Student: My target is an aldo/keto reductase from Actinomycetes: MHRPDLGVVLGLYRAEHRRDLLEGALNLGIRALDTSFNYLDFASHRTLAQVAGDLLPQFTISTKIGFFPRDKQAHHSLEPDRLREAAEQTAEDLERAPDVLLLHNPESSLAHPPTDKAREVLAEAFGALAQAAEDGLCGQWGLSTWKPLPLLSAVGPDTAKPDVLMTRAGLLVDAATLRAGEELAAALRIEPEGRWGMSPFGGDGQHRIWNVFDATMFLDRDQEASNLQAALRVAFEVPAVARVAVGTGNVHHLKELADAVTLRLDQARLSNYRAVINERRS

The starting design is a 63-residue minibinder: MTQYEELVKLAKEAAEIYGIEDPEKAVRQAVRIMGTDDAEKLPEEDFQKILRSFKKALDKHKN

A model of the two together, with the target as the first chain:
Amino acid sequence: MHRPDLGVVLGLYRAEHRRDLLEGALNLGIRALDTSFNYLDFASHRTLAQVAGDLLPQFTISTKIGFFPRDKQAHHSLEPDRLREAAEQTAEDLERAPDVLLLHNPESSLAHPPTDKAREVLAEAFGALAQAAEDGLCGQWGLSTWKPLPLLSAVGPDTAKPDVLMTRAGLLVDAATLRAGEELAAALRIEPEGRWGMSPFGGDGQHRIWNVFDATMFLDRDQEASNLQAALRVAFEVPAVARVAVGTGNVHHLKELADAVTLRLDQARLSNYRAVINERRS
Amino acid sequence: MTQYEELVKLAKEAAEIYGIEDPEKAVRQAVRIMGTDDAEKLPEEDFQKILRSFKKALDKHKN
Repeated sequence: MHRPDLGVVLGLYRAEHRRDLLEGALNLGIRALDTSFNYLDFASHRTLAQVAGDLLPQFTISTKIGFFPRDKQAHHSLEPDRLREAAEQTAEDLERAPDVLLLHNPESSLAHPPTDKAREVLAEAFGALAQAAEDGLCGQWGLSTWKPLPLLSAVGPDTAKPDVLMTRAGLLVDAATLRAGEELAAALRIEPEGRWGMSPFGGDGQHRIWNVFDATMFLDRDQEASNLQAALRVAFEVPAVARVAVGTGNVHHLKELADAVTLRLDQARLSNYRAVINERRS
Repeated sequence: MTQYEELVKLAKEAAEIYGIEDPEKAVRQAVRIMGTDDAEKLPEEDFQKILRSFKKALDKHKN
């Protein structure tokens, strides 16, 4: 009998893709992986198939396309033909279609304020992923973003409806970003199950703040928890998401993260925090 | 000293120890966790929780 889905997704950003890490995840009931076409110098998908091909059927796999090798450096592109080629290469290298294919940080090619052309570019990129899903190259499709506000300005009534939106989650995400992410999810009509979080500890360079910032203040009484366990637990609620992608190369950390999903939050404090986030300051 | 000033004083000390770039941001985020943007509106209980968190971080380093 399989354990229920914990909502924790093992993110492979900057990970070595080790078999023992993947086995440890499965033993703990973490049955979801998130990776990207560009991880490990564009070798992530092949590496997973080589190292753990026999384990991959036990995982729900999400991956991302949008960063490409060109000449001697990576670059971001929303060109539909490039996205289609990456989707095909992904399925070939993984030796299976990913369960979810995400457009990776599309704001990276929409750095200008939105124009009619920017809206068309985004709509065509969404169309390419939707077509890839219809063709069986992935199960579901969606997007991940670090900066939802530029995307909110570029989506419109003709934008294809994605299944999944992955945004930054947790206590270190500023209020404007959290609001824009929730507004984008609403504008794209993303169902609750398709709303995912990432980077619950703030991403690169933010680890030191957890020596000072005490997330356990969000917990109900009578619980023993580490600061990072509390931070992960809150990340499921700020914004409210069905899944959170989190990276670690340490199997013992995986157990702590798996245990965190059952922590009980102080609901009054959570409600007050959400209210503060939704207020605007002049 | 205001409540904000007390928190920032401790946060700056912790920031020097732990290499935190923006101690005032850490204070603002902690205050928001308690349900307000204004440290002076913190109930005494919530203010003391934040204060103890910063003091604990300082004491942990001294050991």

How does it sit?

Tutor: All structures here are models, so every binding effect is a prediction, not a measurement. The binder's A14, Y18, I20, F54 and A57 surround target V212. Its second helix lays Q29, A30, I33 and M34 along a hydrophobic patch formed by target L171, F213, M217 and F218. Binder R32 rests on target Y273 and V276, and binder D46 forms a salt bridge with target R269.

Student: Which direction does predicted binding move with Q29N?

Tutor: Upward, making this variant the reference. The glutamine hydrogen-bonds to the target's Y273 and L171 backbone; the shorter asparagine instead touches target V276. The binder shifts, bringing its R32 into a salt bridge with target E279 and its I33 onto target M217. The benefit may come from this new seating.

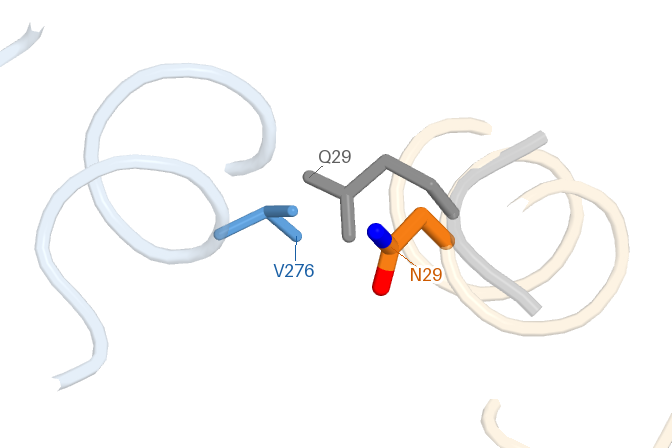
Q29N near target V276, with the old binder laid onto the new pose; old side chains are gray, new ones orange and target residues blue. The close-ups each come from a single predicted structure, whose polar contacts are dashed; the text follows the consensus of the predictions, so the two can differ.

Student: Might the K25L variant be expected to bind more poorly?

Tutor: Yes, poorer binding is expected. The lysine has no stable contact, while leucine reaches target I209. But the pose moves, separating binder N29 from target V276 and breaking the salt bridge to target E279, which probably costs more than the hydrophobic contact returns.

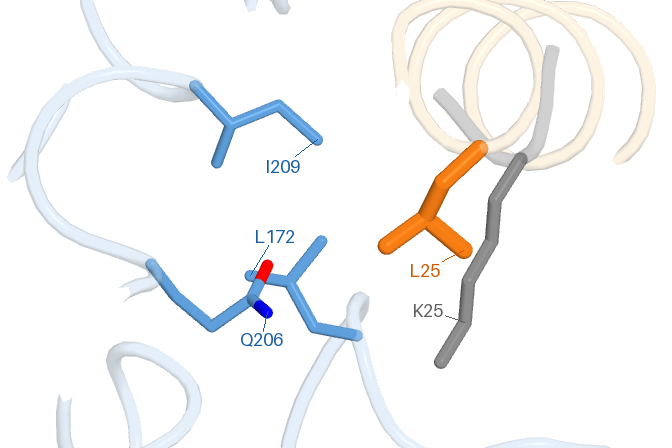
K25L with target L172, Q206 and I209, the old binder laid onto the new pose.

Student: Is K49W predicted to strengthen or weaken binding?

Tutor: Neither; predicted binding stays about the same, and the reference stands. Lysine hydrogen-bonds to target T216 and lies against M217. Tryptophan gives up that bond and covers target D214 and M217, apparently an even trade.

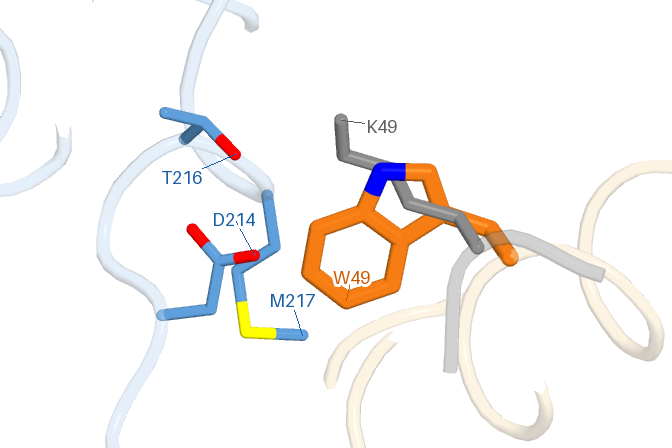
K49W with target D214, T216 and M217.

Student: Predict the consequence of I17D+A57V for target engagement.

Tutor: Probably weaker engagement. Binder I17 only grazes target R208, and aspartate finds no lasting partner. At binder 57, valine keeps alanine's contact with target V212 but loses N211. Binder Y18 and K60 also let go of N211, so this edge seems to loosen, though either replacement could be responsible.

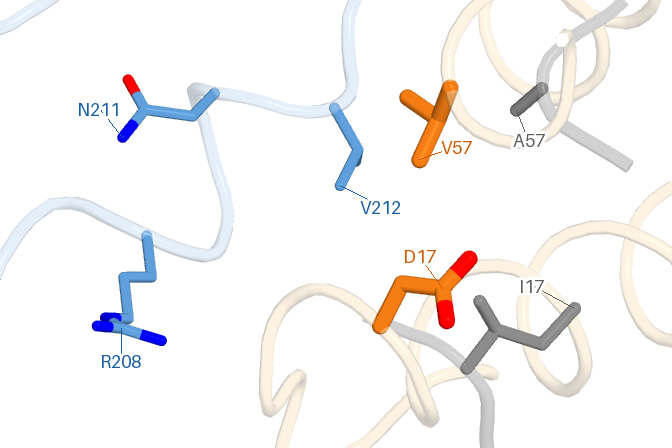
I17D+A57V with target R208, N211 and V212.

Student: Is R32E+K49L worth synthesizing if I go by predicted binding strength?

Tutor: No, it is predicted to bind far worse, and no reliable pose emerges. Glutamate puts a negative charge where arginine paired with target E279, and leucine cannot make lysine's hydrogen bond to target T216. Both may contribute.

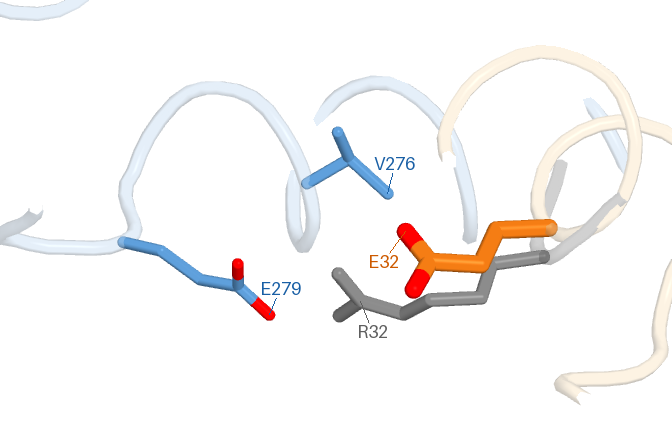
R32E with target V276 and E279, the variant laid onto the earlier design's pose.

Student: Which way does predicted binding move with D46Y?

Tutor: Sharply downward, with no credible pose. Tyrosine removes the charge that pairs with target R269 and adds bulk, suggesting that this salt bridge anchors the binder's third helix.

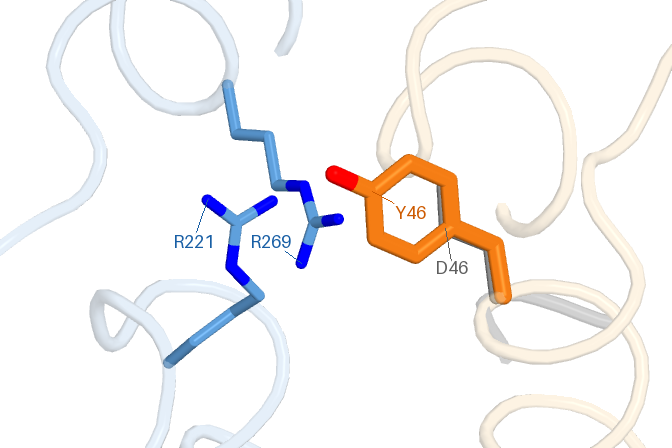
D46Y with target R221 and R269, the variant laid onto the earlier design's pose.

Student: Might N29Q+R52K be expected to bind more poorly?

Tutor: Yes, it is expected to bind worse. Neither arginine nor lysine at binder 52 holds a contact. The restored glutamine leaves target V276 for F213, and the shifted binder loses the E279 salt bridge and its I33 contact with target M217. That largely undoes the first variant, pointing to position 29.

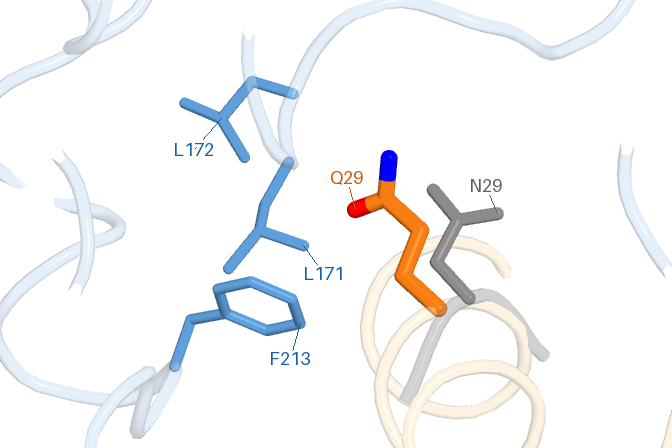
N29Q with target L171, L172 and F213, the old binder laid onto the new pose.

Student: Is K25Q+K49T predicted to strengthen or weaken binding?

Tutor: Predicted to weaken it greatly, leaving the placement uncertain. Binder K25 has no regular partner to lose, whereas threonine may be too short to reach target T216 and M217 as K49 does. Position 49 is the likelier cause, though it is not isolated.

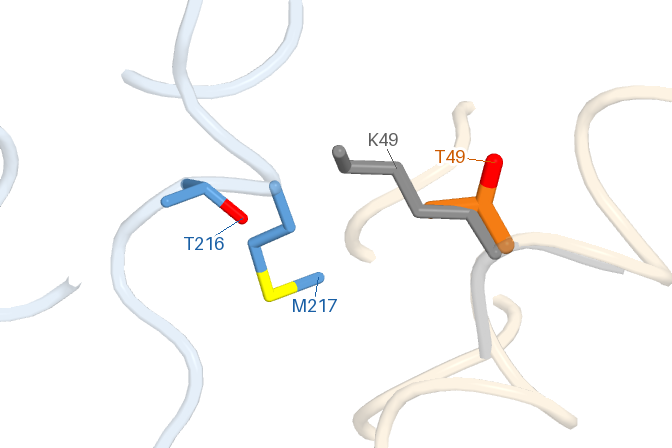
K49T with target T216 and M217, the variant laid onto the earlier design's pose.

Student: What do you predict for target engagement with A30Y?

Tutor: Probably stronger engagement, and this becomes the reference. Alanine scarcely reaches target M217, while tyrosine's ring lies against it, plausibly filling unused space beside a hydrophobic side chain.

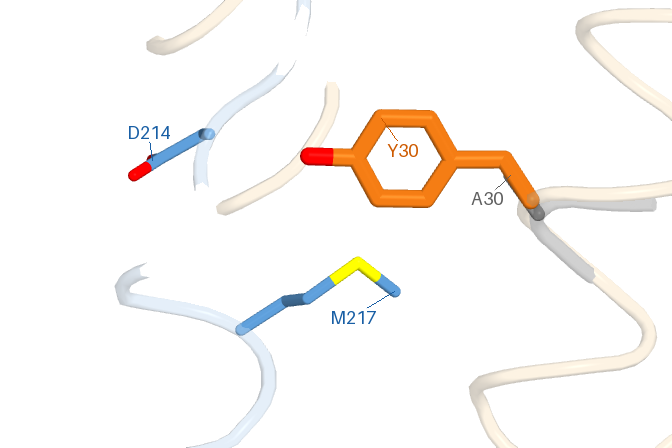
A30Y with target D214 and M217.

Student: Is K25Q+K60V worth making if my goal is higher predicted affinity?

Tutor: Probably not; predicted binding looks unchanged, so we keep the reference. Binder 25 stays without a steady partner, and binder 60 only brushes target N211 as lysine or valine. Tolerance of K25Q here adds to the suspicion on K49T earlier.

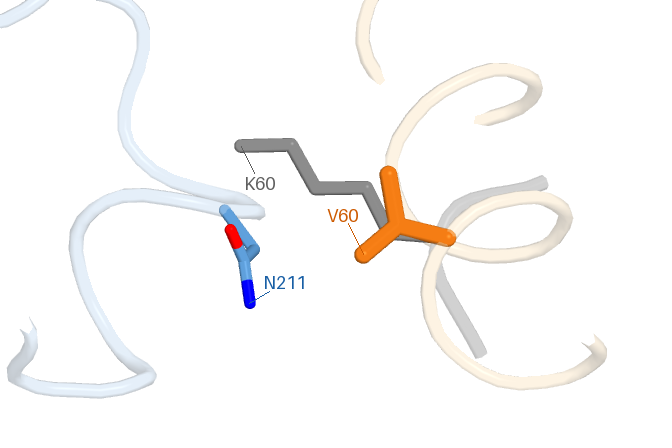
K60V with target N211.

Student: Which direction does predicted binding take with I20D?

Tutor: Downward. This binder loop residue trades a faint contact with target V212 for one with I209. The pose shifts, and binder Y18 leaves target N211 and V212. A charge may be unwelcome in such hydrophobic surroundings.

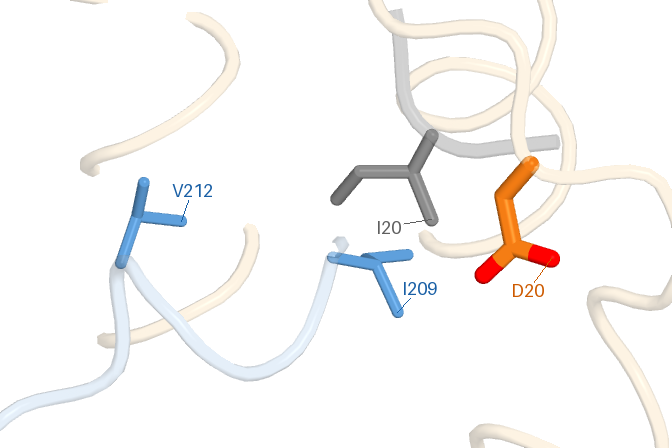
I20D with target I209 and V212.

Student: Might I33D be expected to bind more poorly?

Tutor: Yes, far poorer binding is expected, with no dependable pose. The isoleucine nestles among target M217, F218 and Y273, its backbone hydrogen-bonding to N272. Aspartate would remove that packing and bury a charge, which is usually costly.

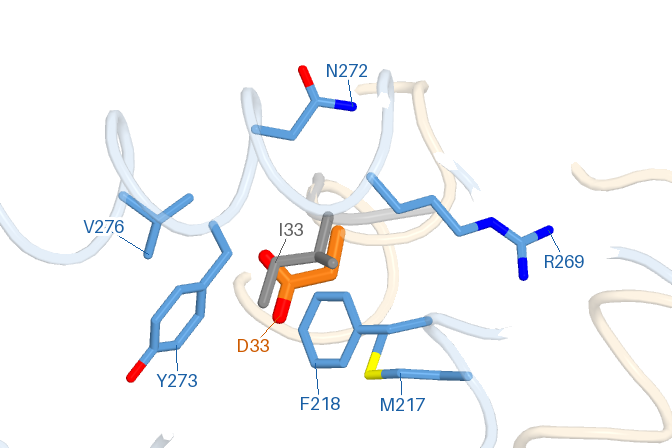
I33D with target M217, F218, R269, N272, Y273 and V276, the variant laid onto the earlier design's pose.

Student: Is N29L+K49W predicted to strengthen or weaken binding?

Tutor: Predicted to strengthen it, so both carry into the reference. Leucine keeps asparagine's contact with target V276 and suits it chemically. Tryptophan again swaps the T216 hydrogen bond for packing on target D214 and M217, while binder Y30 gains contact with target F213 and a hydrogen bond to the D214 backbone. K49W alone looked neutral, but that was without Y30, so leucine cannot take sole credit.

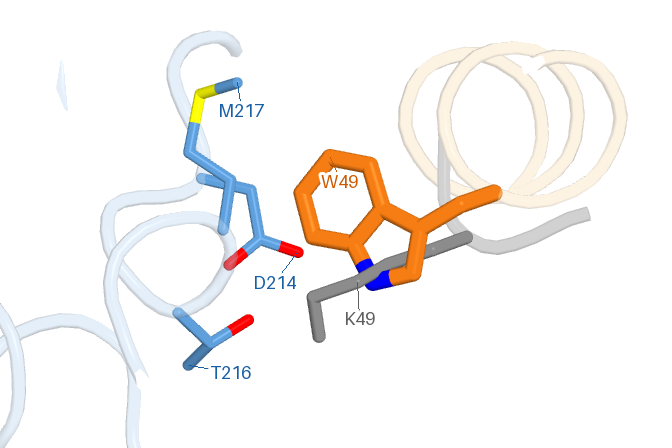
K49W with target D214, T216 and M217.

Student: Predict the consequence of Y30F.

Tutor: Probably weaker engagement. The ring still meets target F213 and M217, but the hydrogen bonds to the target backbone at V212 and D214 disappear. Since only the hydroxyl is removed, those bonds appear to matter.

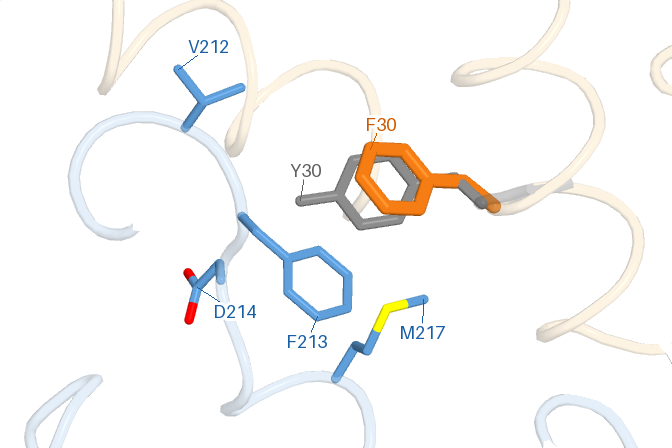
Y30F with target V212, F213, D214 and M217.

Student: Is A26Y+M34F worth synthesizing, judging by predicted affinity?

Tutor: Yes, likely worth it: predicted binding improves, and it becomes the reference. Binder A26 has no steady contact, whereas tyrosine rests on target V212 and hydrogen-bonds to its backbone. Phenylalanine retains methionine's contacts with target M217 and R269, and binder S53 gains a hydrogen bond to target D214. The two replacements' shares cannot be separated.

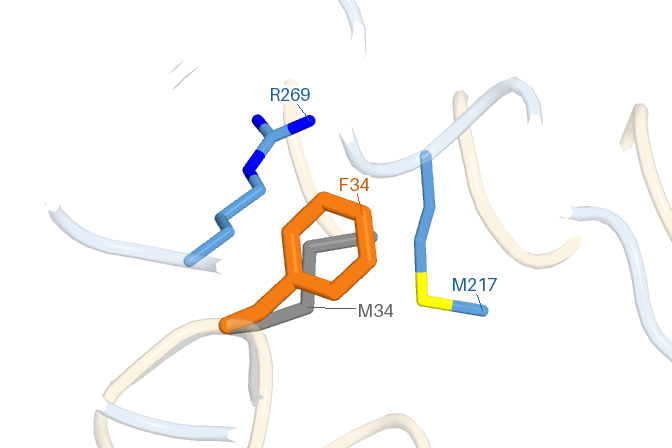
M34F with target M217 and R269.

Student: Which direction does predicted binding move with R32E alone?

Tutor: Downward. Glutamate still touches target V276, but the salt bridge to E279 goes, probably replaced by repulsion. Binder Y26 also loses its hydrogen bond to target V212.

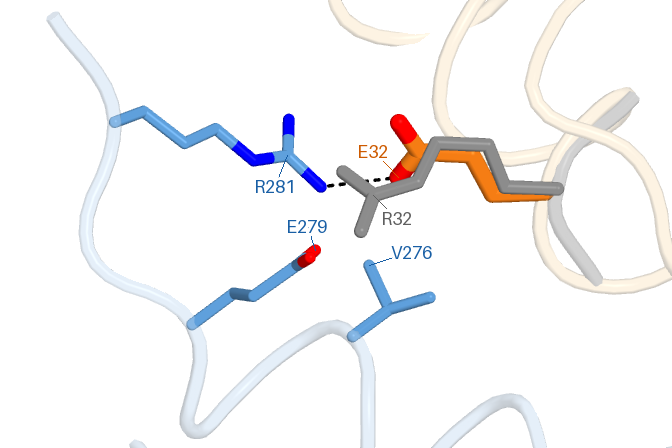
R32E with target V276, E279 and R281.

Student: Might A14L be expected to bind more poorly?

Tutor: No; it is expected to bind better, and it becomes the reference. Alanine hardly reaches target V212, while leucine packs against it, and binder Y26 gains contact with target F213. The larger side chain seems to enclose the valine more fully.

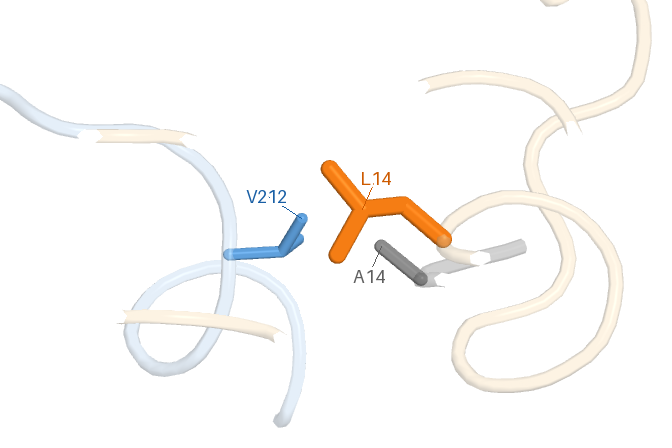
A14L with target V212.

Student: Which design comes out best overall?

Tutor: That last variant, predicted to bind far better than the start, with a confidently modeled interface. It carries A14L+A26Y+Q29L+A30Y+M34F+K49W: MTQYEELVKLAKELAEIYGIEDPEKYVRLYVRIFGTDDAEKLPEEDFQWILRSFKKALDKHKN

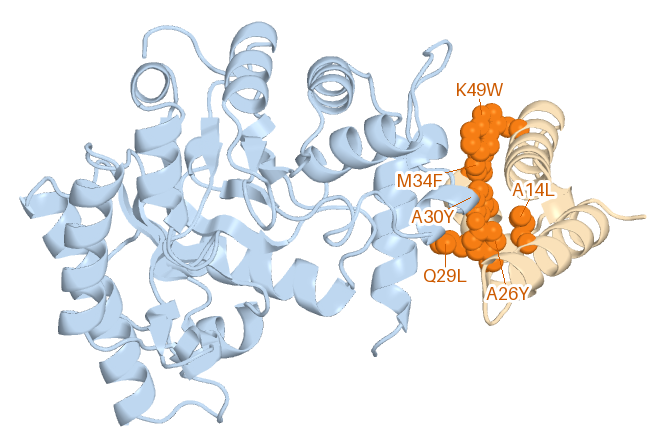
The final complex, with the target pale blue, the binder pale orange and side chains that differ from the start as orange spheres.

Student: What does this target want from a binder?

Tutor: The predictions favor hydrophobic cover over two neighboring areas. Binder L14, Y18, Y26 and A57 surround target V212, while binder Y30, I33, F34 and W49 gather around target M217, with I33 also reaching F218 and Y273. The tyrosines at binder 26 and 30 bond to the target backbone, and at 30 the hydroxyl itself appears valuable.

Around these areas, the models favor binder D46 opposite target R269, binder R32 opposite target E279, and leucine or asparagine at binder 29 against target V276. Binder 49 accommodates lysine or tryptophan, whereas the paired replacements containing leucine or threonine there fare very badly.

The predictions argue against aspartate at binder 20 or 33, losing either of those salt bridges, and adding a hydrophobic contact, as with K25L, that draws the binder out of its favored pose.